Design review of a minibinder against a rosid thioredoxin domain-containing protein

The binder covered a largely hydrophobic helical stretch near the target's N-terminus and a neighbouring patch edged with charged side chains. The starting design had 65 residues and two helices.

Target: MLNFVMMLIMYSVQRVVITLHHIIKGTVIHYFGFKHLSMGLCVTKPKTDGDDSDHNAEFADSNVIIINTKESWDQKLEEAKRDGKIVIANFSANWCGPCKMIAPFYCELSEKYPSLMFVVIDVDEMTDFSSSWDIKATPTFFFLRDGEQIDKLVGANKPELQKKIIALLDSTACDEK

Starting binder: PLLPGGGFSPEEREILREIMENLRPYLEELIDIFLEPFMSEEEREDFKSIFRYHFRRQLRRLMRQ

In silico complex, binder last:
């Protein structure tokens, strides 16, 4: 019985250590793989399809809503209108380094500000939709109230993105009085 | 196979999650301390944001096991 308890404790500690190893390894690879692309943007898709990253996997563990169809876009805008939520729409691409560098921050914001609706649109999966929004570079962020654009941010500018979000929250708090 | 039945119970996984969440702020402080000679404050904040992203992902995977 004592040896069994000691083995269980040892395996629990090993699982913690292995989990920490994966966290640190993933962090180092992600940061150093894309750090030179921070605050930038992408204009032209590369000719080679060298980026196999899963866009869904990048956002799946957050409060970010992945938009794959025009119908789901329309449904989420209608939900946001009913709930009085401002929508932040992130037009993003799997091949875009600045998009990958800002994605963890965007996910973090979605968890920190649950009163806002955060969505992401893959410009390559929704090409006609993205063209109708005049997307010339990724990432591009639109801020929508009642289905209408009230602000726009082009490029992976974390300080400006957070500044615009804070400004919207201050405005929303006054309105709710 | 060291743990029969596929690992921990839901209660044990919740305890592990709480332990990891309690460790996270100390790990972030250690990152700041050890990387300060090599990275600016802005660079360290970017690194920690990515760290929290991977931390959250790995914890969710742990809870699904």
């Amino acid at each position: 019985m004592l040896n069994f308890v000691m083995m269980l404790i040892m395996y629990s500690v090993q699982r913690v250590v292995i989990t920490l190893h994966h966290i640190i390894k993933g962090t180092v690879i992600h940061y150093f793989g894309f750090k030179h692309l921070s605050m930038g943007l992408c204009v032209t898709k590369p000719k080679t399809d060298g980026d196999d990253s899963d866009h869904n996997a990048e956002f799946a563990d957050s409060n970010v809503i992945i938009i794959n169809t025009k119908e789901s876009w329309d449904q989420k805008l209608e939900e946001a209108k009913r709930d009085g939520k401002i929508v932040i729409a992130n037009f993003s691409a799997n091949w875009c380094g600045p998009c990958k560098m800002i994605a963890p921050f965007y996910c973090e914001l979605s968890e920190k500000y649950p009163s806002l609706m955060f969505v992401v649109i893959d410009v390559d999966e929704m090409t006609d939709f993205s063209s109708s929004w005049d997307i010339k570079a990724t990432p591009t962020f639109f801020f929508l109230r009642d289905g209408e654009q009230i602000d726009k941010l082009v490029g992976a500018n974390k300080p400006e993105l957070q500044k615009k979000i804070i400004a919207l929250l201050d405005s929303t708090a006054c309105d709710e009085k | 196979p060291l743990l029969p039945g596929g690992g921990f119970s839901p209660e044990e996984r919740e305890i592990l999650r709480e332990i990891m969440e309690n460790l996270r702020p100390y790990l972030e402080e250690l990152i700041d301390i050890f990387l300060e000679p090599f990275m600016s404050e802005e660079e360290r904040e970017d690194f920690k944001s990515i760290f929290r992203y991977h931390f959250r992902r790995q914890l969710r995977r742990l809870m699904r096991q």

The structures and binding effects here are a model's plausible estimates, and none was measured. Changed residues are always the binder's, and the partners they touch are the target's.

Mutant 1 combined E12->Q, Y53->W and H54->R. E12 had no stable partner, Y53 lay against target H30 and P104, and H54 sat among I23, G26, T27 and H30, hydrogen-bonding to H30 and the G26 backbone. After these changes, the binder showed a predicted loss in affinity relative to the starting design. It could not be placed reliably, so no contacts explained the loss.

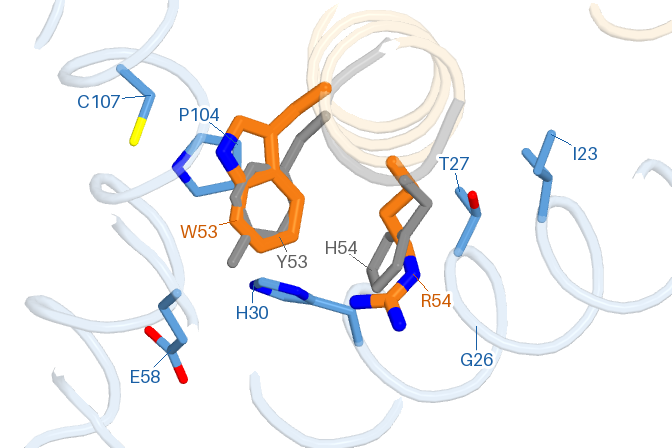
Y53->W and H54->R near target G26, H30 and P104, with old side chains gray, new ones orange and target residues blue. Only one of the repeated predictions is pictured each time, with dashes for its possible hydrogen bonds; the description keeps to bonds found in a majority of the models.

Mutant 2 made F47->Y, F51->I and H54->F. F47 had covered target T27, V28 and Y31, F51 had touched I23 and I24, and H54 had supplied its hydrogen bonds. The changes probably left the binder binding much less tightly, according to the prediction. No dependable pose emerged. Phenylalanine cannot reproduce histidine's hydrogen bonds, though disturbed packing at 47 and 51 may also have contributed.

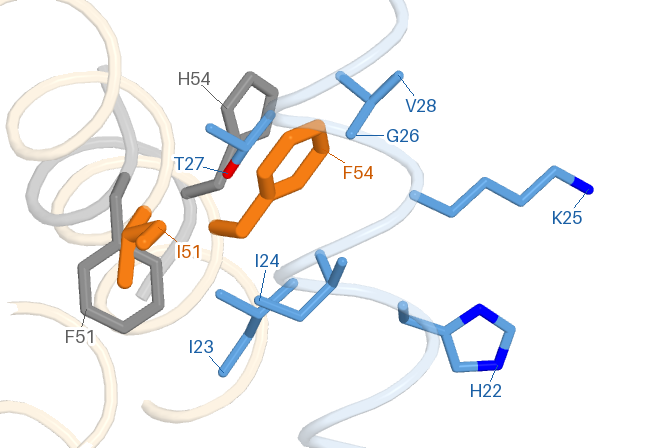
H54->F and F51->I beside target I23, I24, G26 and T27.

Mutant 3 carried L3->Y, H54->R and Q65->M. Loop residue L3 had no lasting contact, Q65 grazed target R15, and H54 bonded to G26 and H30. For predicted binding, the set was detrimental. The pose was uncertain. R54 was shared with mutant 1, but neither tested it alone.

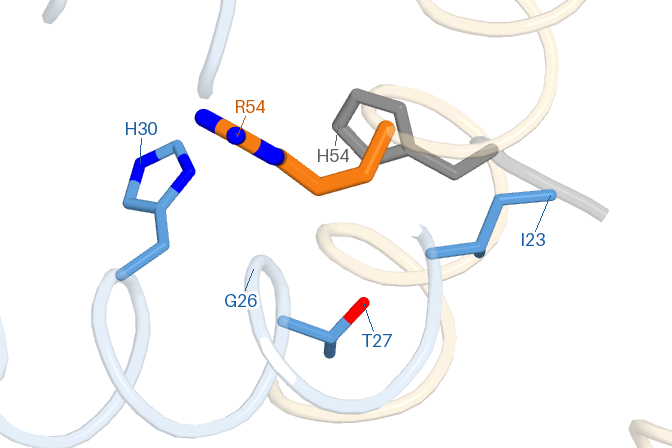
H54->R beside target I23, G26, T27 and H30.

Mutant 4 introduced M20->E, L27->K and M39->A. In the first helix, M20 rested on target V16, T19 and L20, and L27 brushed L20; loop residue M39 covered Y31 and F32. Relative to the starting design, this was predicted to be a far poorer binder. It had no trustworthy pose. Putting charges against a greasy surface and shortening M39 plausibly removed hydrophobic packing.

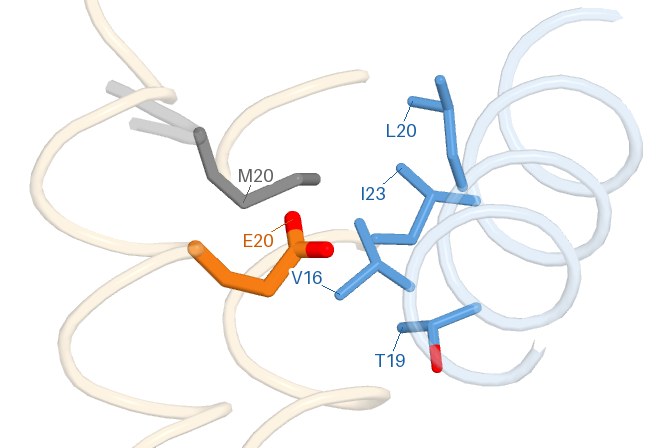
M20->E facing target V16, T19, L20 and I23.

Mutant 5 made F47->T, Y53->L, H54->N and F55->I. These second-helix rings had collectively covered target I23, G26, T27, V28, H30, Y31 and P104. After the changes, predicted affinity fell steeply. No clear placement was found, perhaps because the smaller side chains left gaps along the central interface.

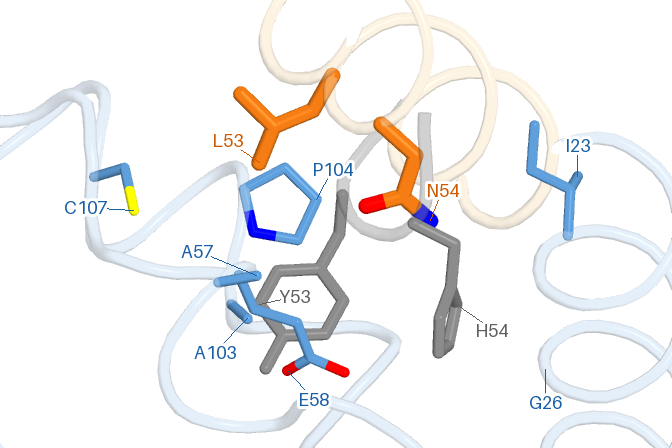
H54->N and Y53->L near target I23, G26, E58 and P104.

Mutant 6 was L2->Y alone, replacing a loop leucine that touched target Y11. In the model, it probably left the binder holding on about as tightly, and it was not kept. Y2 found no stable partner, and binder S49 lost its hydrogen bond to target E108, suggesting that neither original contact was essential.

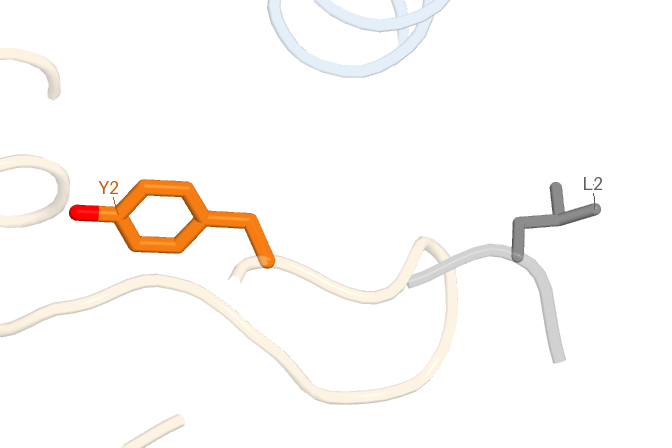
L2->Y, with no target residue near enough to be drawn.

Mutant 7 was L62->Q, at a second-helix leucine that skimmed target R15. As far as predicted binding went, the change was neutral, and the starting design remained the best design so far. Q62 hydrogen-bonded to R15, and binder L16 settled against target V16. The new bond may merely have replaced bonds to water.

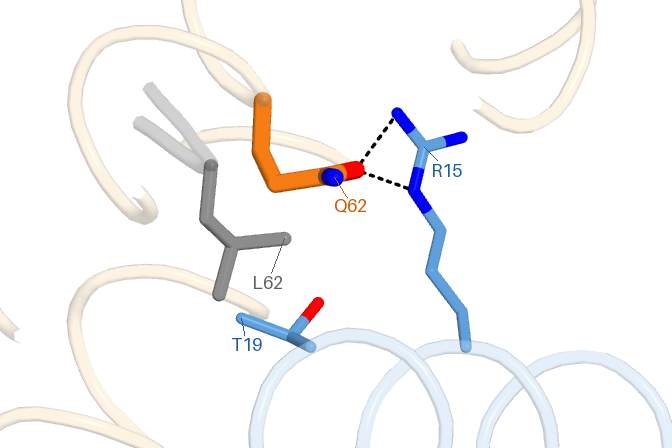
L62->Q beside target R15 and T19.

Mutant 8 combined S49->F, R52->H and Y53->I. S49 had hydrogen-bonded to target E108, R52 had formed a salt bridge with it, and Y53 had touched H30 and P104. Against the best design so far, this was a poorer binder in the prediction. Its position was unresolved; crowding at 49 or losing the ring at 53 could have been responsible.

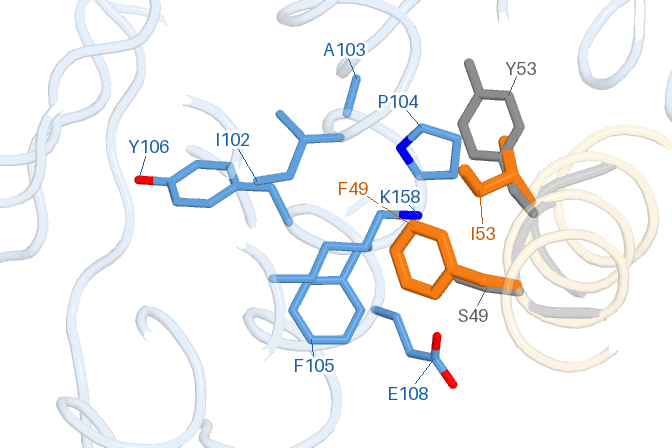
Y53->I and S49->F near target P104, F105 and E108.

Mutant 9 made L16->I, S49->T and Y53->W. L16 had only brushed target V16, S49 had bonded to E108, and Y53 had lain on H30 and P104. After these changes, the binder showed a predicted gain in affinity and became the best design so far. I16 packed against R15, and T49 against P104 and E108. W53 kept the tyrosine's partners and reached E58, hydrogen-bonding to its backbone, while binder R60 gained a salt bridge to target D61. Fuller packing probably helped, although W53 had also appeared in the weaker mutant 1 and could not be credited alone.

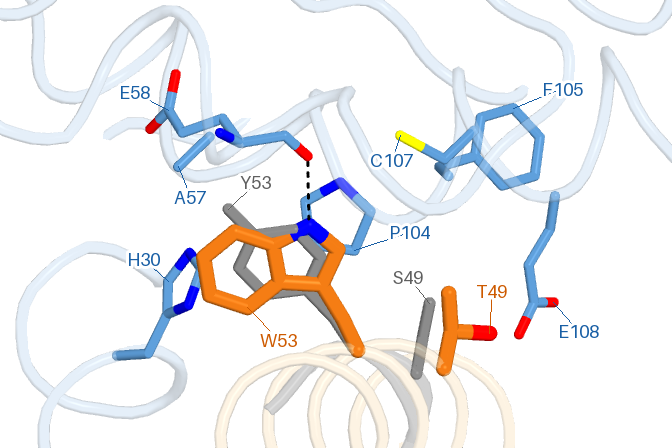
Y53->W and S49->T among target H30, E58, P104 and E108.

Mutant 10 introduced I16->F, F47->P and R60->L. I16 had touched target R15, F47 had covered T27, V28 and Y31, and R60 had paired with D61. The model suggested that this left the binder binding far less tightly. No reliable pose resulted. Proline may have distorted the second helix as well as removing a ring, and leucine could not form the salt bridge.

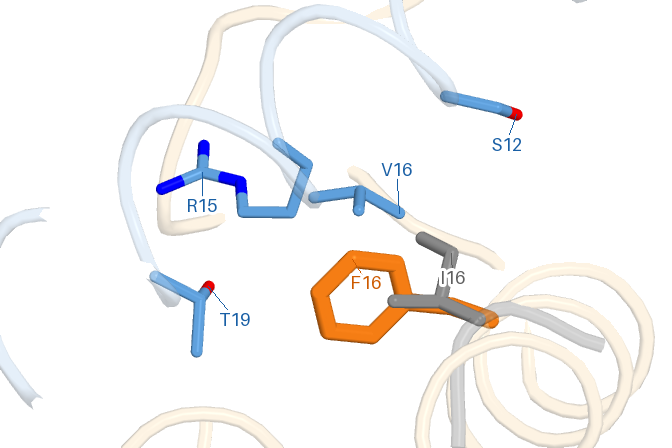
I16->F near target S12, R15, V16 and T19.

Mutant 11 carried P4->L, L23->I, D46->R and Q58->W. P4 had no steady partner, L23 grazed target V16, D46 formed a salt bridge with K158, and Q58 lay against H22 and I23. For computed binding, the combination was strongly detrimental. It could not be positioned with confidence. Repulsion between R46 and target K158, or tryptophan's bulk at 58, might explain this.

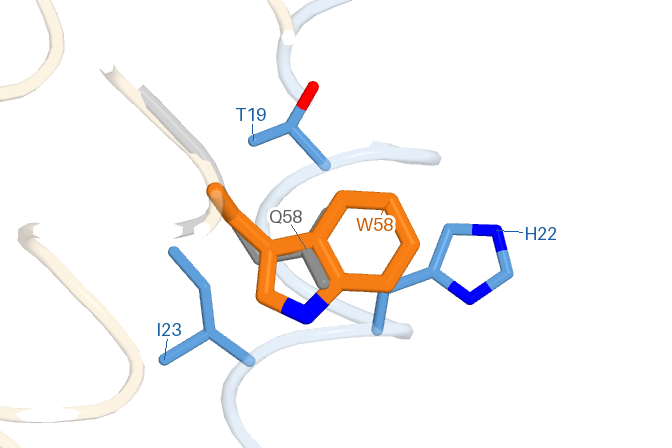
Q58->W beside target T19, H22 and I23.

Mutant 12 was R52->V alone, at the second-helix arginine that formed a salt bridge with target E108. Relative to the best design so far, it made a better predicted binder and was carried forward. V52 had no persistent target contact, so the contacts did not explain the gain, but the salt bridge appeared dispensable.

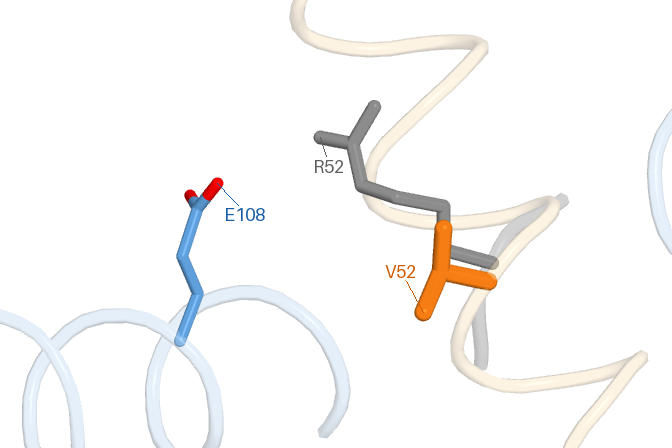
R52->V near target E108.

Mutant 13 made L2->F, G6->A and F8->L in the N-terminal loop. L2 had skimmed target F4, G6 had skimmed Y11, and F8 had rested on Y11 and R15. After the changes, the binder showed a loss in predicted affinity. None of the new residues held a contact. Binder I16 lost target R15, and M20 lost V16 and T19, although contacts formed elsewhere, including a salt bridge from binder R24 to target E108. The altered loop may have shifted the first helix.

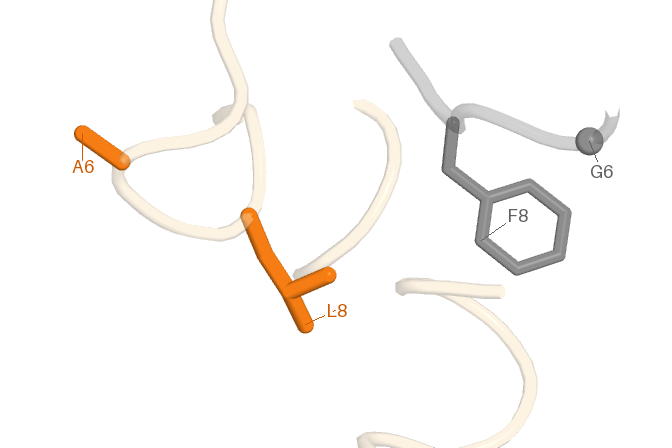
F8->L and G6->A, with no target residue close enough to appear.

Mutant 14 combined L2->P, I19->L, H54->K and Q58->Y. L2 and I19 had lightly touched target F4 and V16 respectively, H54 had bonded to G26 and H30, and Q58 had packed against H22 and I23. By the prediction, these changes probably left the binder binding much less tightly. P2 and L19 had no stable partners, while Y58 kept the glutamine's. K54 touched G26 and H30 without hydrogen bonds and lost T27. Binder I16 also lost target R15, and D46 and T49 lost F105. Weaker anchoring at 54 was one possible cause.

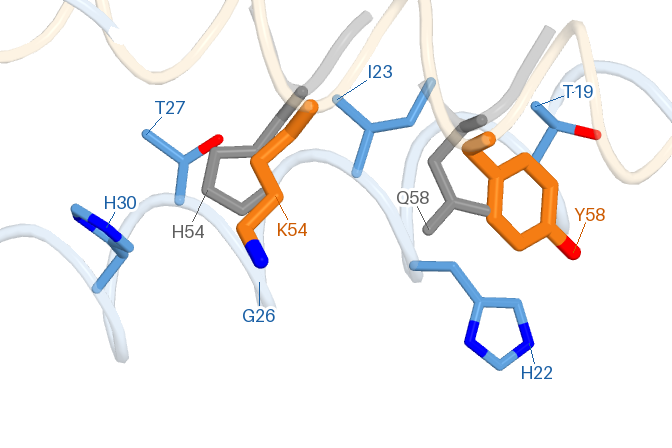
H54->K and Q58->Y near target H22, I23, G26 and H30.

Mutant 15 made F8->L, E36->K, H54->R and F55->Y. F8 had touched target Y11 and R15, E36 had no steady partner, H54 had bonded to G26 and H30, and F55 had rested on I23. For predicted binding, the set was beneficial, and it was kept. L8 retained R15, and K36 made no stable contact. R54 packed against G26 and T27 and kept a hydrogen bond to H30, while Y55 spanned L20 and I23. Binder E11, E12 and I15 gained contacts with target L8, though R60 lost its packing on A57. Broader coverage may have helped. Both binder L8 and R54 had appeared in weaker mutants, so their effects may depend on the accompanying changes.

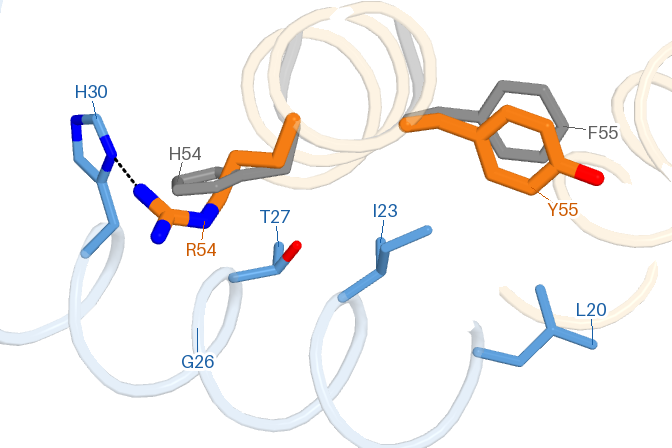
H54->R and F55->Y against target L20, I23, G26, T27 and H30.

Mutant 15 was the best overall, with a confidently modelled interface and far better predicted binding than the start. It carried the changes from mutants 9, 12 and 15.

Final binder: PLLPGGGLSPEEREIIREIMENLRPYLEELIDIFLKPFMSEEEREDFKTIFVWRYRRQLRRLMRQ

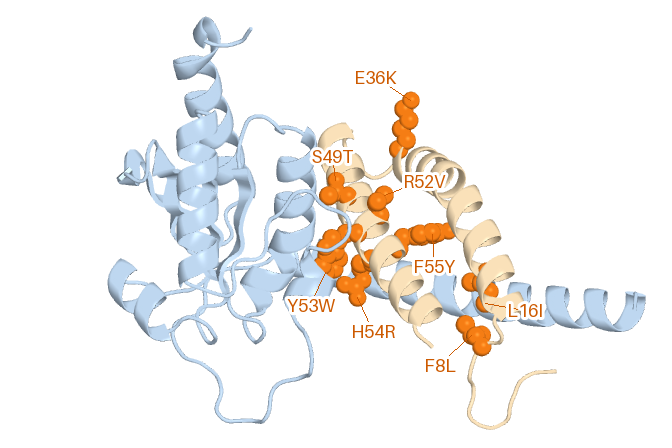
The whole final complex, with the target pale blue, the binder pale orange and side chains that differ from the start as orange spheres.

The predictions favored hydrophobic cover along the target's N-terminal helical stretch: binder I16, I19, M20 and L27 over target V16 and L20, and F47, I50, F51 and Y55 along L20 to Y31. Around target P104, they favored a small side chain at binder 49 and a large aromatic at 53. Position 54 suited histidine or, in the final combination, arginine, each hydrogen-bonding to target H30. At the edges, binder D46, R56 and R60 complemented target K158, E111 and D61, while valine outperformed arginine at 52. The predictions disfavored sets that put charges at 20 and 27, reversed the charge at 46, replaced F47 or shrank several central rings, although none of these changes was tested alone.